The target is a DUF2007 domain-containing protein from Acidobacteriota. The site lies mostly on its strands, where acidic and aromatic side chains mix, and extends into nearby loops.

Target sequence: MRRDPEEFGEEELELFYIAGRLQEAKKIEAILDGQGIDYAIQVEHYRAGVIFASVRAGAFFYALPAEAARSRETLKRLGYKVQEPLP

The binder is a nanobody, which starts as: QVQLVETGGGLVQAGGSLRLSCAASGRTLSSSTTAWFRQAPGTEREFVALILISGRTKYADSVKGRFVISRDNDKNMAYLQMNSLKSEDTAIYYCGATKFRYSIRSYHEATYHYWGQGTQVTVSS

Predicted structure:
């Protein structure tokens, strides 16, 4: 379920997905809600694009580390390109 | 109005050490995630180290065991102790902080909203 970030208290949140479009963000929310995953979303500006890179707004998805790992597994299985942790 | 100011960069021989400082004003570093990033010419900013509200730290593999991030909450300062420096560590080092008042473990530069001007570190052989 989507939560305010403050509802996680002192726990660390981990970035696991960036949605570049509103409709994509809503699809990700529906998937995560169906899995019973608690997450937060923040709109951030980032450099995107392959041919004509530009700064755009995106929905950045965060969860507790265990929930972030579950989310990545589910989203990869569904064909989404997730944000991996550093090696 | 939030400001971050990096100091402590300079020229150092390979194998040497430097300590970078990040002075913050207008915001308490202890209430958010603080990170160091670096950028060499012709590259994108890359993650170096972060410190969470709890004081927990994470490091890029390339600096693990050589660099130590820390925070002094009373002085509202963050630090990067850099030991066993290599020529590959040559870069402009940036201090960044999230606008969020909760811990974020993120290695993506767009997560960090406040940035300093950077400080140059040059490692000579």
């Amino acid at each position: 379920m989507r939560r305010d970030p403050e509802e996680f208290g002192e726990e660390e949140l981990e970035l696991f997905y960036i949605a570049g479009r509103l409709q994509e963000a809503k699809k990700i929310e529906a998937i995560l809600d169906g899995q019973g995953i608690d997450y937060a979303i923040q709109v951030e500006h980032y450099r995107a694009g392959v041919i004509f890179a530009s700064v755009r707004a995106g929905a950045f998805f965060y969860a507790l580390p265990a929930e972030a790992a579950r989310s990545r597994e589910t989203l990869k299985r569904l064909g989404y390109k997730v944000q991996e942790p550093l090696p | 109005q939030v400001q971050l100011v990096e100091t402590g960069g300079g020229l150092v021989q390979a194998g040497g050490s430097l300590r970078l400082s990040c002075a913050a004003s207008g915001r308490t570093l202890s209430s958010s995630t603080t990170a160091w990033f670096r950028q060499a010419p012709g590259t994108e900013r890359e993650f170096v180290a972060l410190i969470l509200i709890s004081g927990r730290t994470k490091y890029a593999d390339s600096v693990k065991g050589r660099f130590v991030i820390s925070r002094d909450n009373d002085k509202n300062m963050a630090y990067l102790q850099m030991n066993s420096l290599k020529s590959e560590d040559t870069a402009i080092y940036y201090c960044g902080a999230t606008k969020f008042r909760y811990s974020i473990r993120s290695y993506h530069e767009a997560t960090y909203h406040y940035w300093g001007q950077g400080t140059q570190v040059t490692v000579s052989s």

No binding was measured: the structures and outcomes here are all computational predictions. Numbering is sequential along each chain. Every replacement is in the binder, and each mutant is compared with the best so far, the working design.

What does Thr111Ile, in CDR3, do to binding? The starting design cannot be placed reliably on the target, so the threonine's contacts are unknown.

Result: Predicted binding is about the same. The placement stays uncertain, and Thr111 remains.

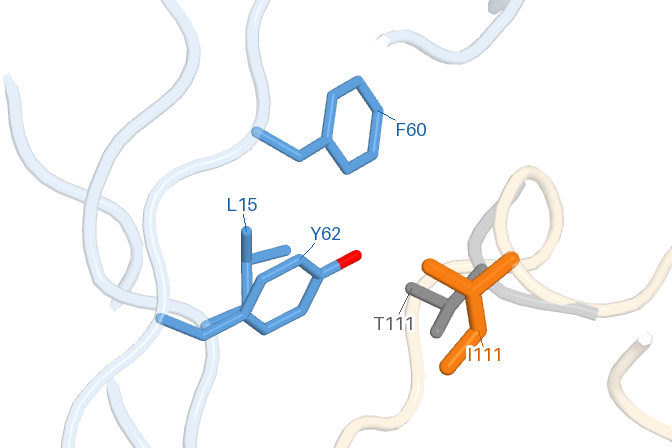
Thr111Ile near target Leu15, Phe60 and Tyr62, with the old side chain gray, the new one orange and target residues blue. Here and below, any dashes link polar atoms that lie close in one sampled model; only those that persist from model to model count as bonds in the text.

Leu52Phe/Ser103Leu enlarges a CDR2 and a CDR3 residue, neither with known contacts. Is this mutant worse than the working design?

Result: Yes, it is predicted to be worse and is dropped. No dependable structure shows why.

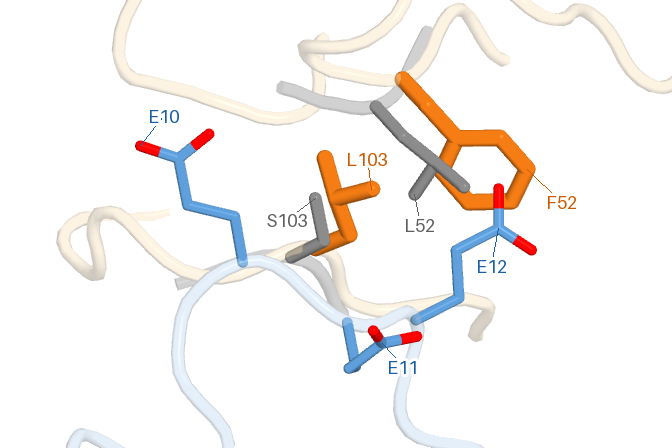
Leu52Phe/Ser103Leu near target Glu10, Glu11 and Glu12.

Does Phe100Tyr, adding a hydroxyl to a CDR3 ring of unknown contacts, improve binding?

Result: Yes, predicted binding improves, and Tyr100 is kept. The binder now has a defined position, with Tyr100 lying against target Gln42 and Glu44 and hydrogen bonding to the latter. That bond, impossible for phenylalanine, probably explains the gain.

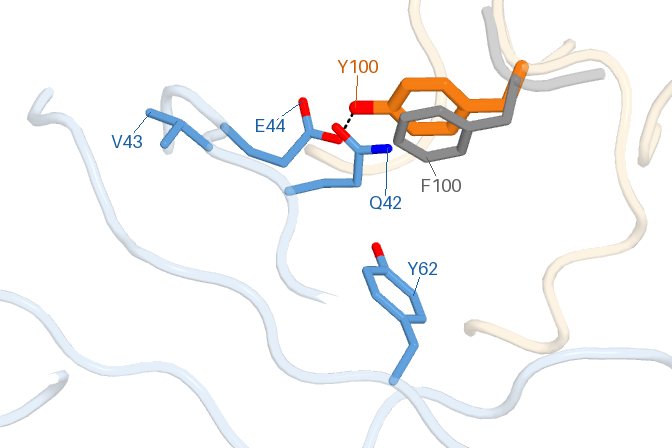
Phe100Tyr with target Gln42, Glu44 and Tyr62.

CDR2's Lys58 has no stable contact, while CDR3's Arg105 forms salt bridges with target Glu12 and Glu14 and pairs its backbone with Leu13 and Leu15. Would a colleague be right to expect poorer binding from Lys58Tyr/Arg105Ile?

Result: No, predicted binding is far stronger, and both replacements stay. Tyr58 rests on target Leu86. Ile105 keeps the backbone bonds and lies against both glutamates. Binder Ser54 gains a hydrogen bond to target Glu12, while binder Tyr107 leaves target Pro85. Better packing may outweigh the lost salt bridges, though neither replacement can be credited alone.

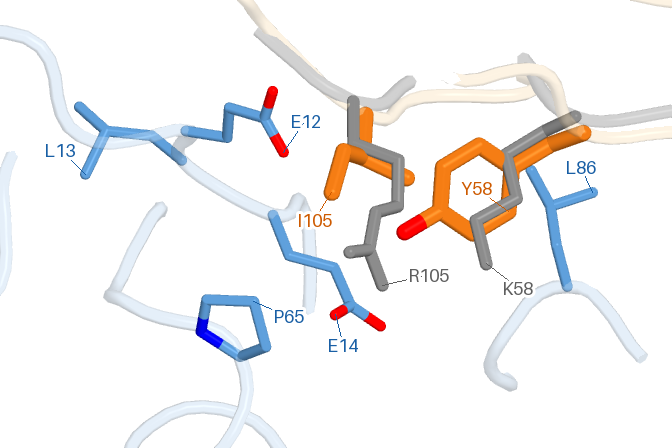
Lys58Tyr/Arg105Ile with target Glu12, Leu13, Glu14 and Leu86.

CDR3's Tyr102 sits against target Pro5 and Leu13 and hydrogen bonds to Gln42. What consequence does Tyr102Leu have?

Result: Modelled binding weakens, so tyrosine stays. Leucine only grazes Pro5 and Leu13 and loses the hydrogen bond, suggesting that this spot needs reach and a polar tip.

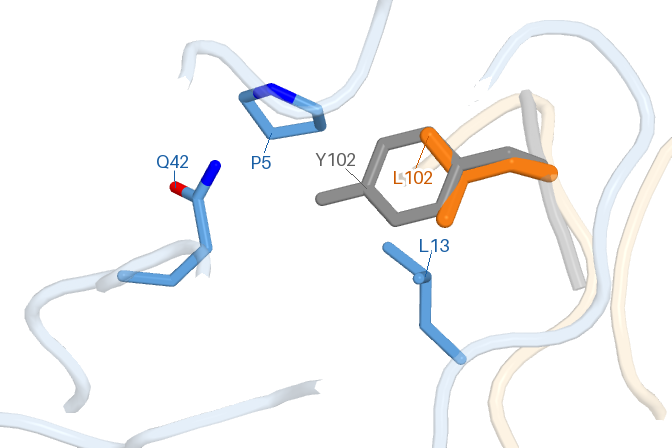
Tyr102Leu with target Pro5, Leu13 and Gln42.

CDR3's Tyr107 contacts target Glu84 and Leu86 and hydrogen bonds to the Glu84 backbone. Is the Tyr107Pro mutant a worse binder?

Result: No, it is predicted to be better and becomes the working design. Proline keeps only the Leu86 contact. The contacts don't explain the gain, though proline may stiffen the loop in a useful shape.

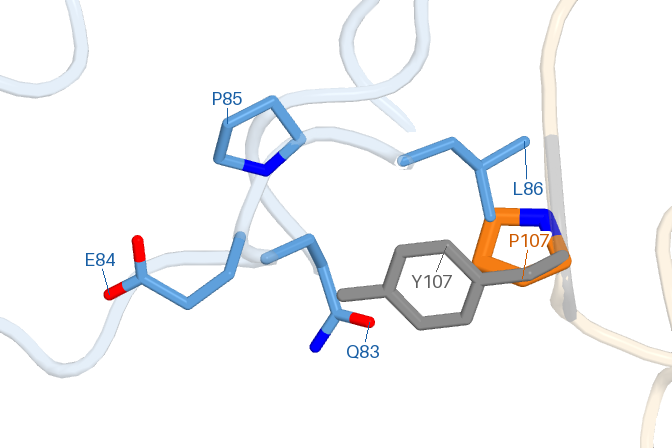
Tyr107Pro with target Glu84, Pro85 and Leu86.

CDR2's Leu50 just brushes target Leu86. Does Leu50Ala improve binding?

Result: No, predicted binding worsens, and the mutant is set aside. Alanine makes no lasting contact, although binder Ile105 and Thr111 gain packing against target Glu12 and Phe60, respectively. Leucine's bulk may support the surrounding binder loops.

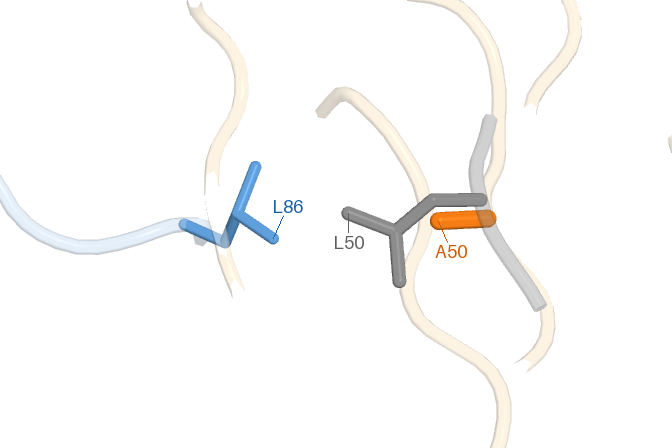
Leu50Ala with target Leu86.

Leu50Asp puts a charge at the same lightly touching position. Is it true that this mutant binds more poorly?

Result: Yes, according to the prediction, so Leu50 stays. Aspartate still brushes target Leu86, and binder Ile105 again gains contact with target Glu12. Together, the two mutants suggest that a sizeable nonpolar side chain matters here.

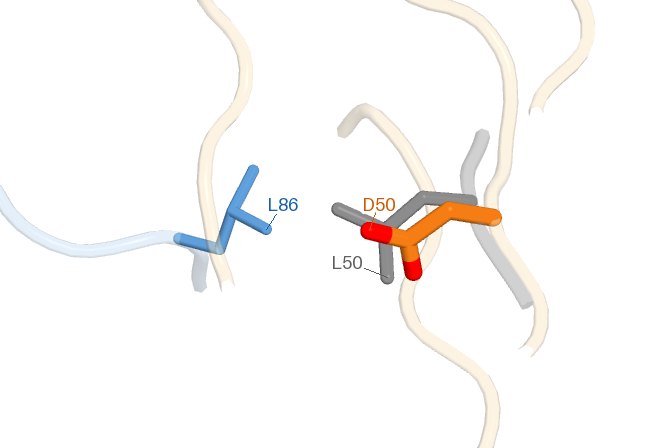
Leu50Asp with target Leu86.

Binder Tyr100 lies against target Gln42 and hydrogen bonds to Glu44. What happens with Tyr100Lys, which offers that glutamate a positive charge?

Result: Predicted binding becomes far weaker, and tyrosine is retained. Lysine skims Gln42 and forms no salt bridge. Target Leu13 also trades binder Tyr102 for Ile104. Opposite charge appears to be no substitute for a well-placed ring and hydroxyl.

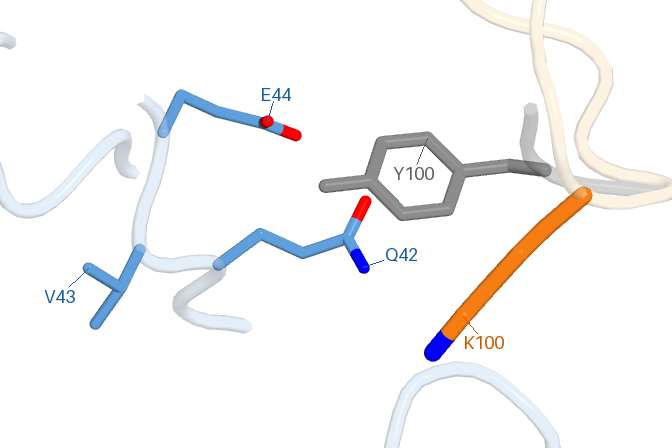
Tyr100Lys with target Gln42, Val43 and Glu44.

Binder Leu52 rests against target Glu12. Is Leu52Phe, now on its own, worse than the working design?

Result: Yes, it is predicted to be far worse, so leucine stays. Phenylalanine still meets Glu12, and binder Ile105 gains packing against target Glu12, Leu13 and Leu86. These contacts don't account for the loss, but the larger ring may fit poorly.

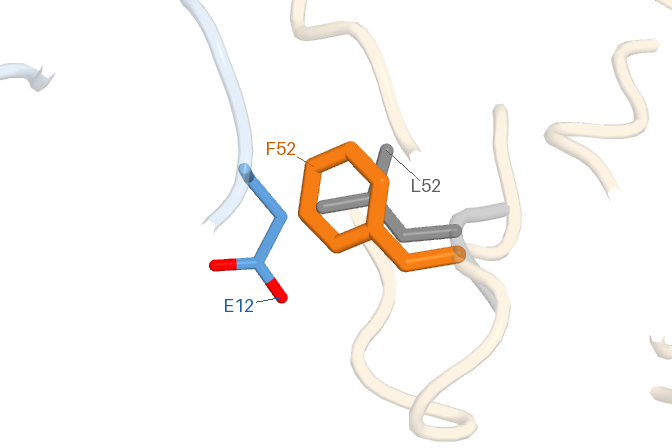
Leu52Phe with target Glu12.

Does Ser54Asp/Tyr100Asn/Ser103Gly/Ile105Val improve binding? CDR2's Ser54 hydrogen bonds to target Glu12, and Tyr100 to target Glu44. Binder Ser103 and Ile105 pair with the target backbone and lie against its Glu12 and Glu14, respectively.

Result: No, computed binding is far worse, and none is kept. Asp54 bonds to Glu12 through its backbone but brings like charges together. Asn100 only grazes target Gln42, and Gly103 loses the Glu12 packing. The backbone pairing survives, and Val105 and binder Leu50 press against target Leu86. Repulsion and the missing ring are plausible causes that cannot be separated here.

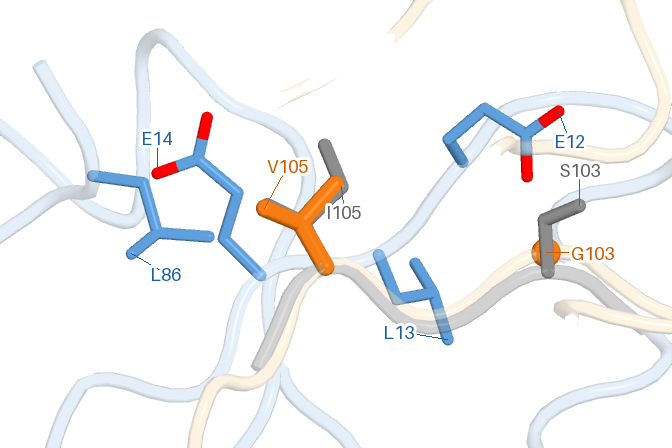
Ser103Gly and Ile105Val with target Glu12, Leu13, Glu14 and Leu86.

CDR1's Ser31 and CDR3's Glu109 have no stable contacts. Binder Ala110 sits against target Tyr46 and Phe60, and Thr111 brushes target Phe60 and Tyr62. A colleague might expect Ser31Thr/Glu109Leu/Ala110Gly/Thr111Ser to bind more poorly. Does it?

Result: No, it is predicted to bind more strongly, and all four carry forward. Leu109 settles against Tyr46 and Ser111 hydrogen bonds to Tyr62. Gly110 lightly touches target Glu44, Tyr46 and Phe60, while Thr31 finds no partner. The group seems to fit this aromatic patch better.

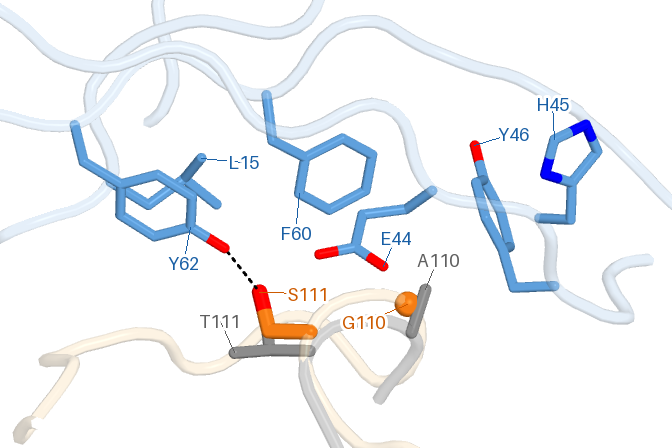
Ala110Gly and Thr111Ser with target Glu44, Tyr46, Phe60 and Tyr62.

CDR2's Ile53 makes no consistent target contact. What effect does Ile53Leu have?

Result: Essentially none is predicted, and Ile53 remains. Leucine doesn't engage the target either, which probably explains the tie.

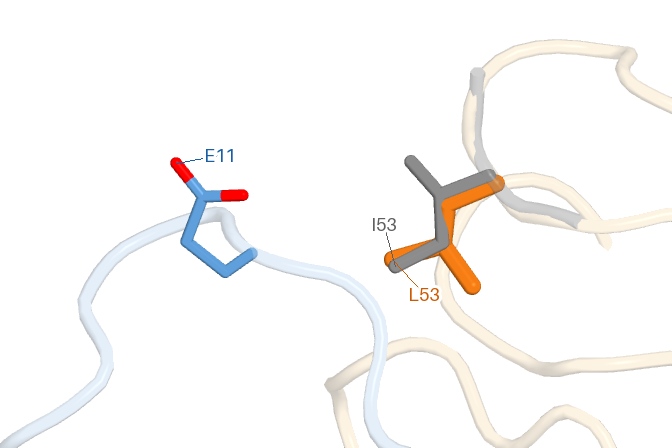
Ile53Leu near target Glu11.

Tyr102Ser keeps a hydroxyl but removes the ring of a residue that meets target Pro5, Leu13 and Gln42. Is this mutant worse?

Result: Yes, predicted binding falls, so tyrosine stays. Serine touches Leu13 and bonds to the backbone of target Gly9, but loses Pro5 and Gln42. Like leucine, it seems too short to span the site.

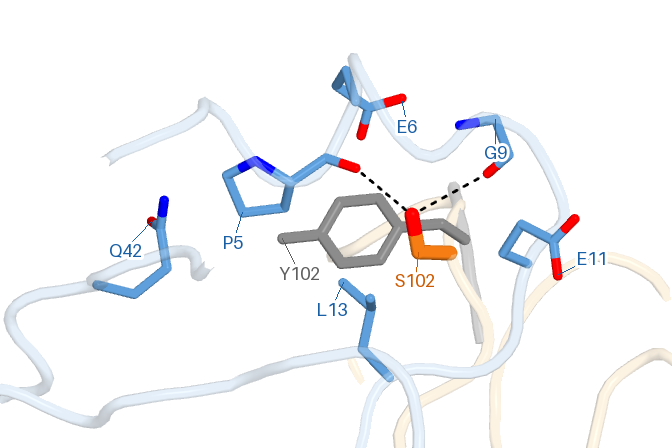
Tyr102Ser with target Pro5, Gly9, Leu13 and Gln42.

Does Ser103His/Pro107Tyr/Leu109Trp/Ser111Leu improve binding? The four current side chains meet target Glu12, Leu86, Tyr46 and Tyr62, respectively.

Result: No, modelled binding is far worse, and the mutant is discarded. His103, Tyr107 and Trp109 add hydrogen bonds to target Glu10, Glu84 and Arg47, respectively, while Leu111 trades the Tyr62 bond for packing. However, binder Ile105 loses its backbone bond to target Leu15, and binder Tyr102 and Ser106 lose their packing against target Leu13 and Leu15. The combined bulk may lift CDR3 off the strand.

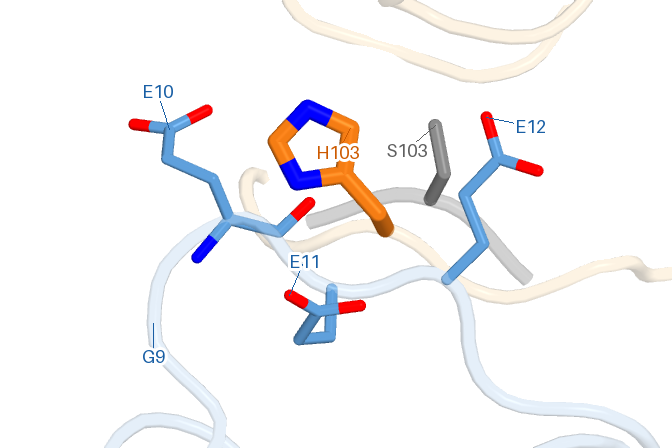
Ser103His with target Gly9, Glu10, Glu11 and Glu12.

Binder Gly110 only skims target Glu44, Tyr46 and Phe60. How does Gly110Ser change binding?

Result: It is predicted to weaken, so glycine stays. Serine lies against Phe60, but binder His108 and Leu109 both lose their packing with Tyr46. Glycine may allow the turn that positions these neighbors.

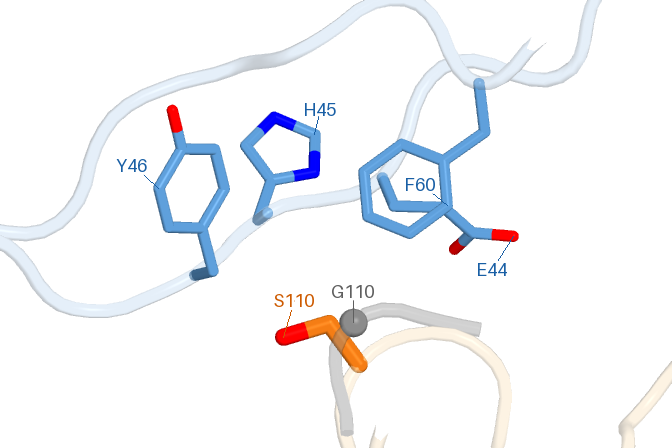
Gly110Ser with target Glu44, Tyr46 and Phe60.

CDR3's His113 lies against target Glu44 and hydrogen bonds to it. Is the His113Asn mutant a poorer binder?

Result: No, predicted binding is comparable, and histidine stays. Asparagine keeps the hydrogen bond without the packing, suggesting that the ring adds little.

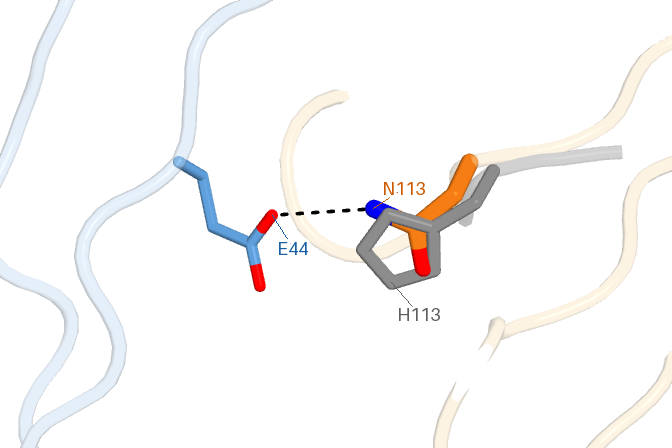
His113Asn with target Glu44.

The best design carries Ser31Thr/Lys58Tyr/Phe100Tyr/Arg105Ile/Tyr107Pro/Glu109Leu/Ala110Gly/Thr111Ser. It has a confidently modelled interface and is predicted to bind far better than the start.

Final sequence: QVQLVETGGGLVQAGGSLRLSCAASGRTLSTSTTAWFRQAPGTEREFVALILISGRTYYADSVKGRFVISRDNDKNMAYLQMNSLKSEDTAIYYCGATKYRYSIISPHLGSYHYWGQGTQVTVSS

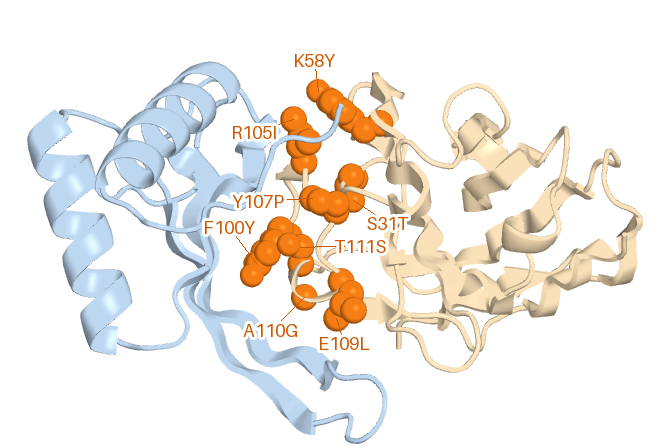
The final complex, with the target pale blue, the binder pale orange and side chains that differ from the start as orange spheres.

The predictions favor a CDR3 whose backbone at 103 and 105 pairs with target Leu13 and Leu15, with tyrosines at 100 and 102 bonding to target Glu44 and Gln42. They favor proline at 107, glycine at 110 and leucines at 50 and 52, while histidine or asparagine serves at 113. Binder Tyr58, Ile105 and Leu109 supply packing, and Ser111 a bond to target Tyr62, though these arrive only in groups.

The predictions argue against losing either tyrosine ring at 100 or 102, shrinking or charging position 50, and putting phenylalanine at 52. More tentatively, they disfavor an acid beside target Glu12, and extra CDR3 bulk that gains new contacts at the cost of the backbone pairing.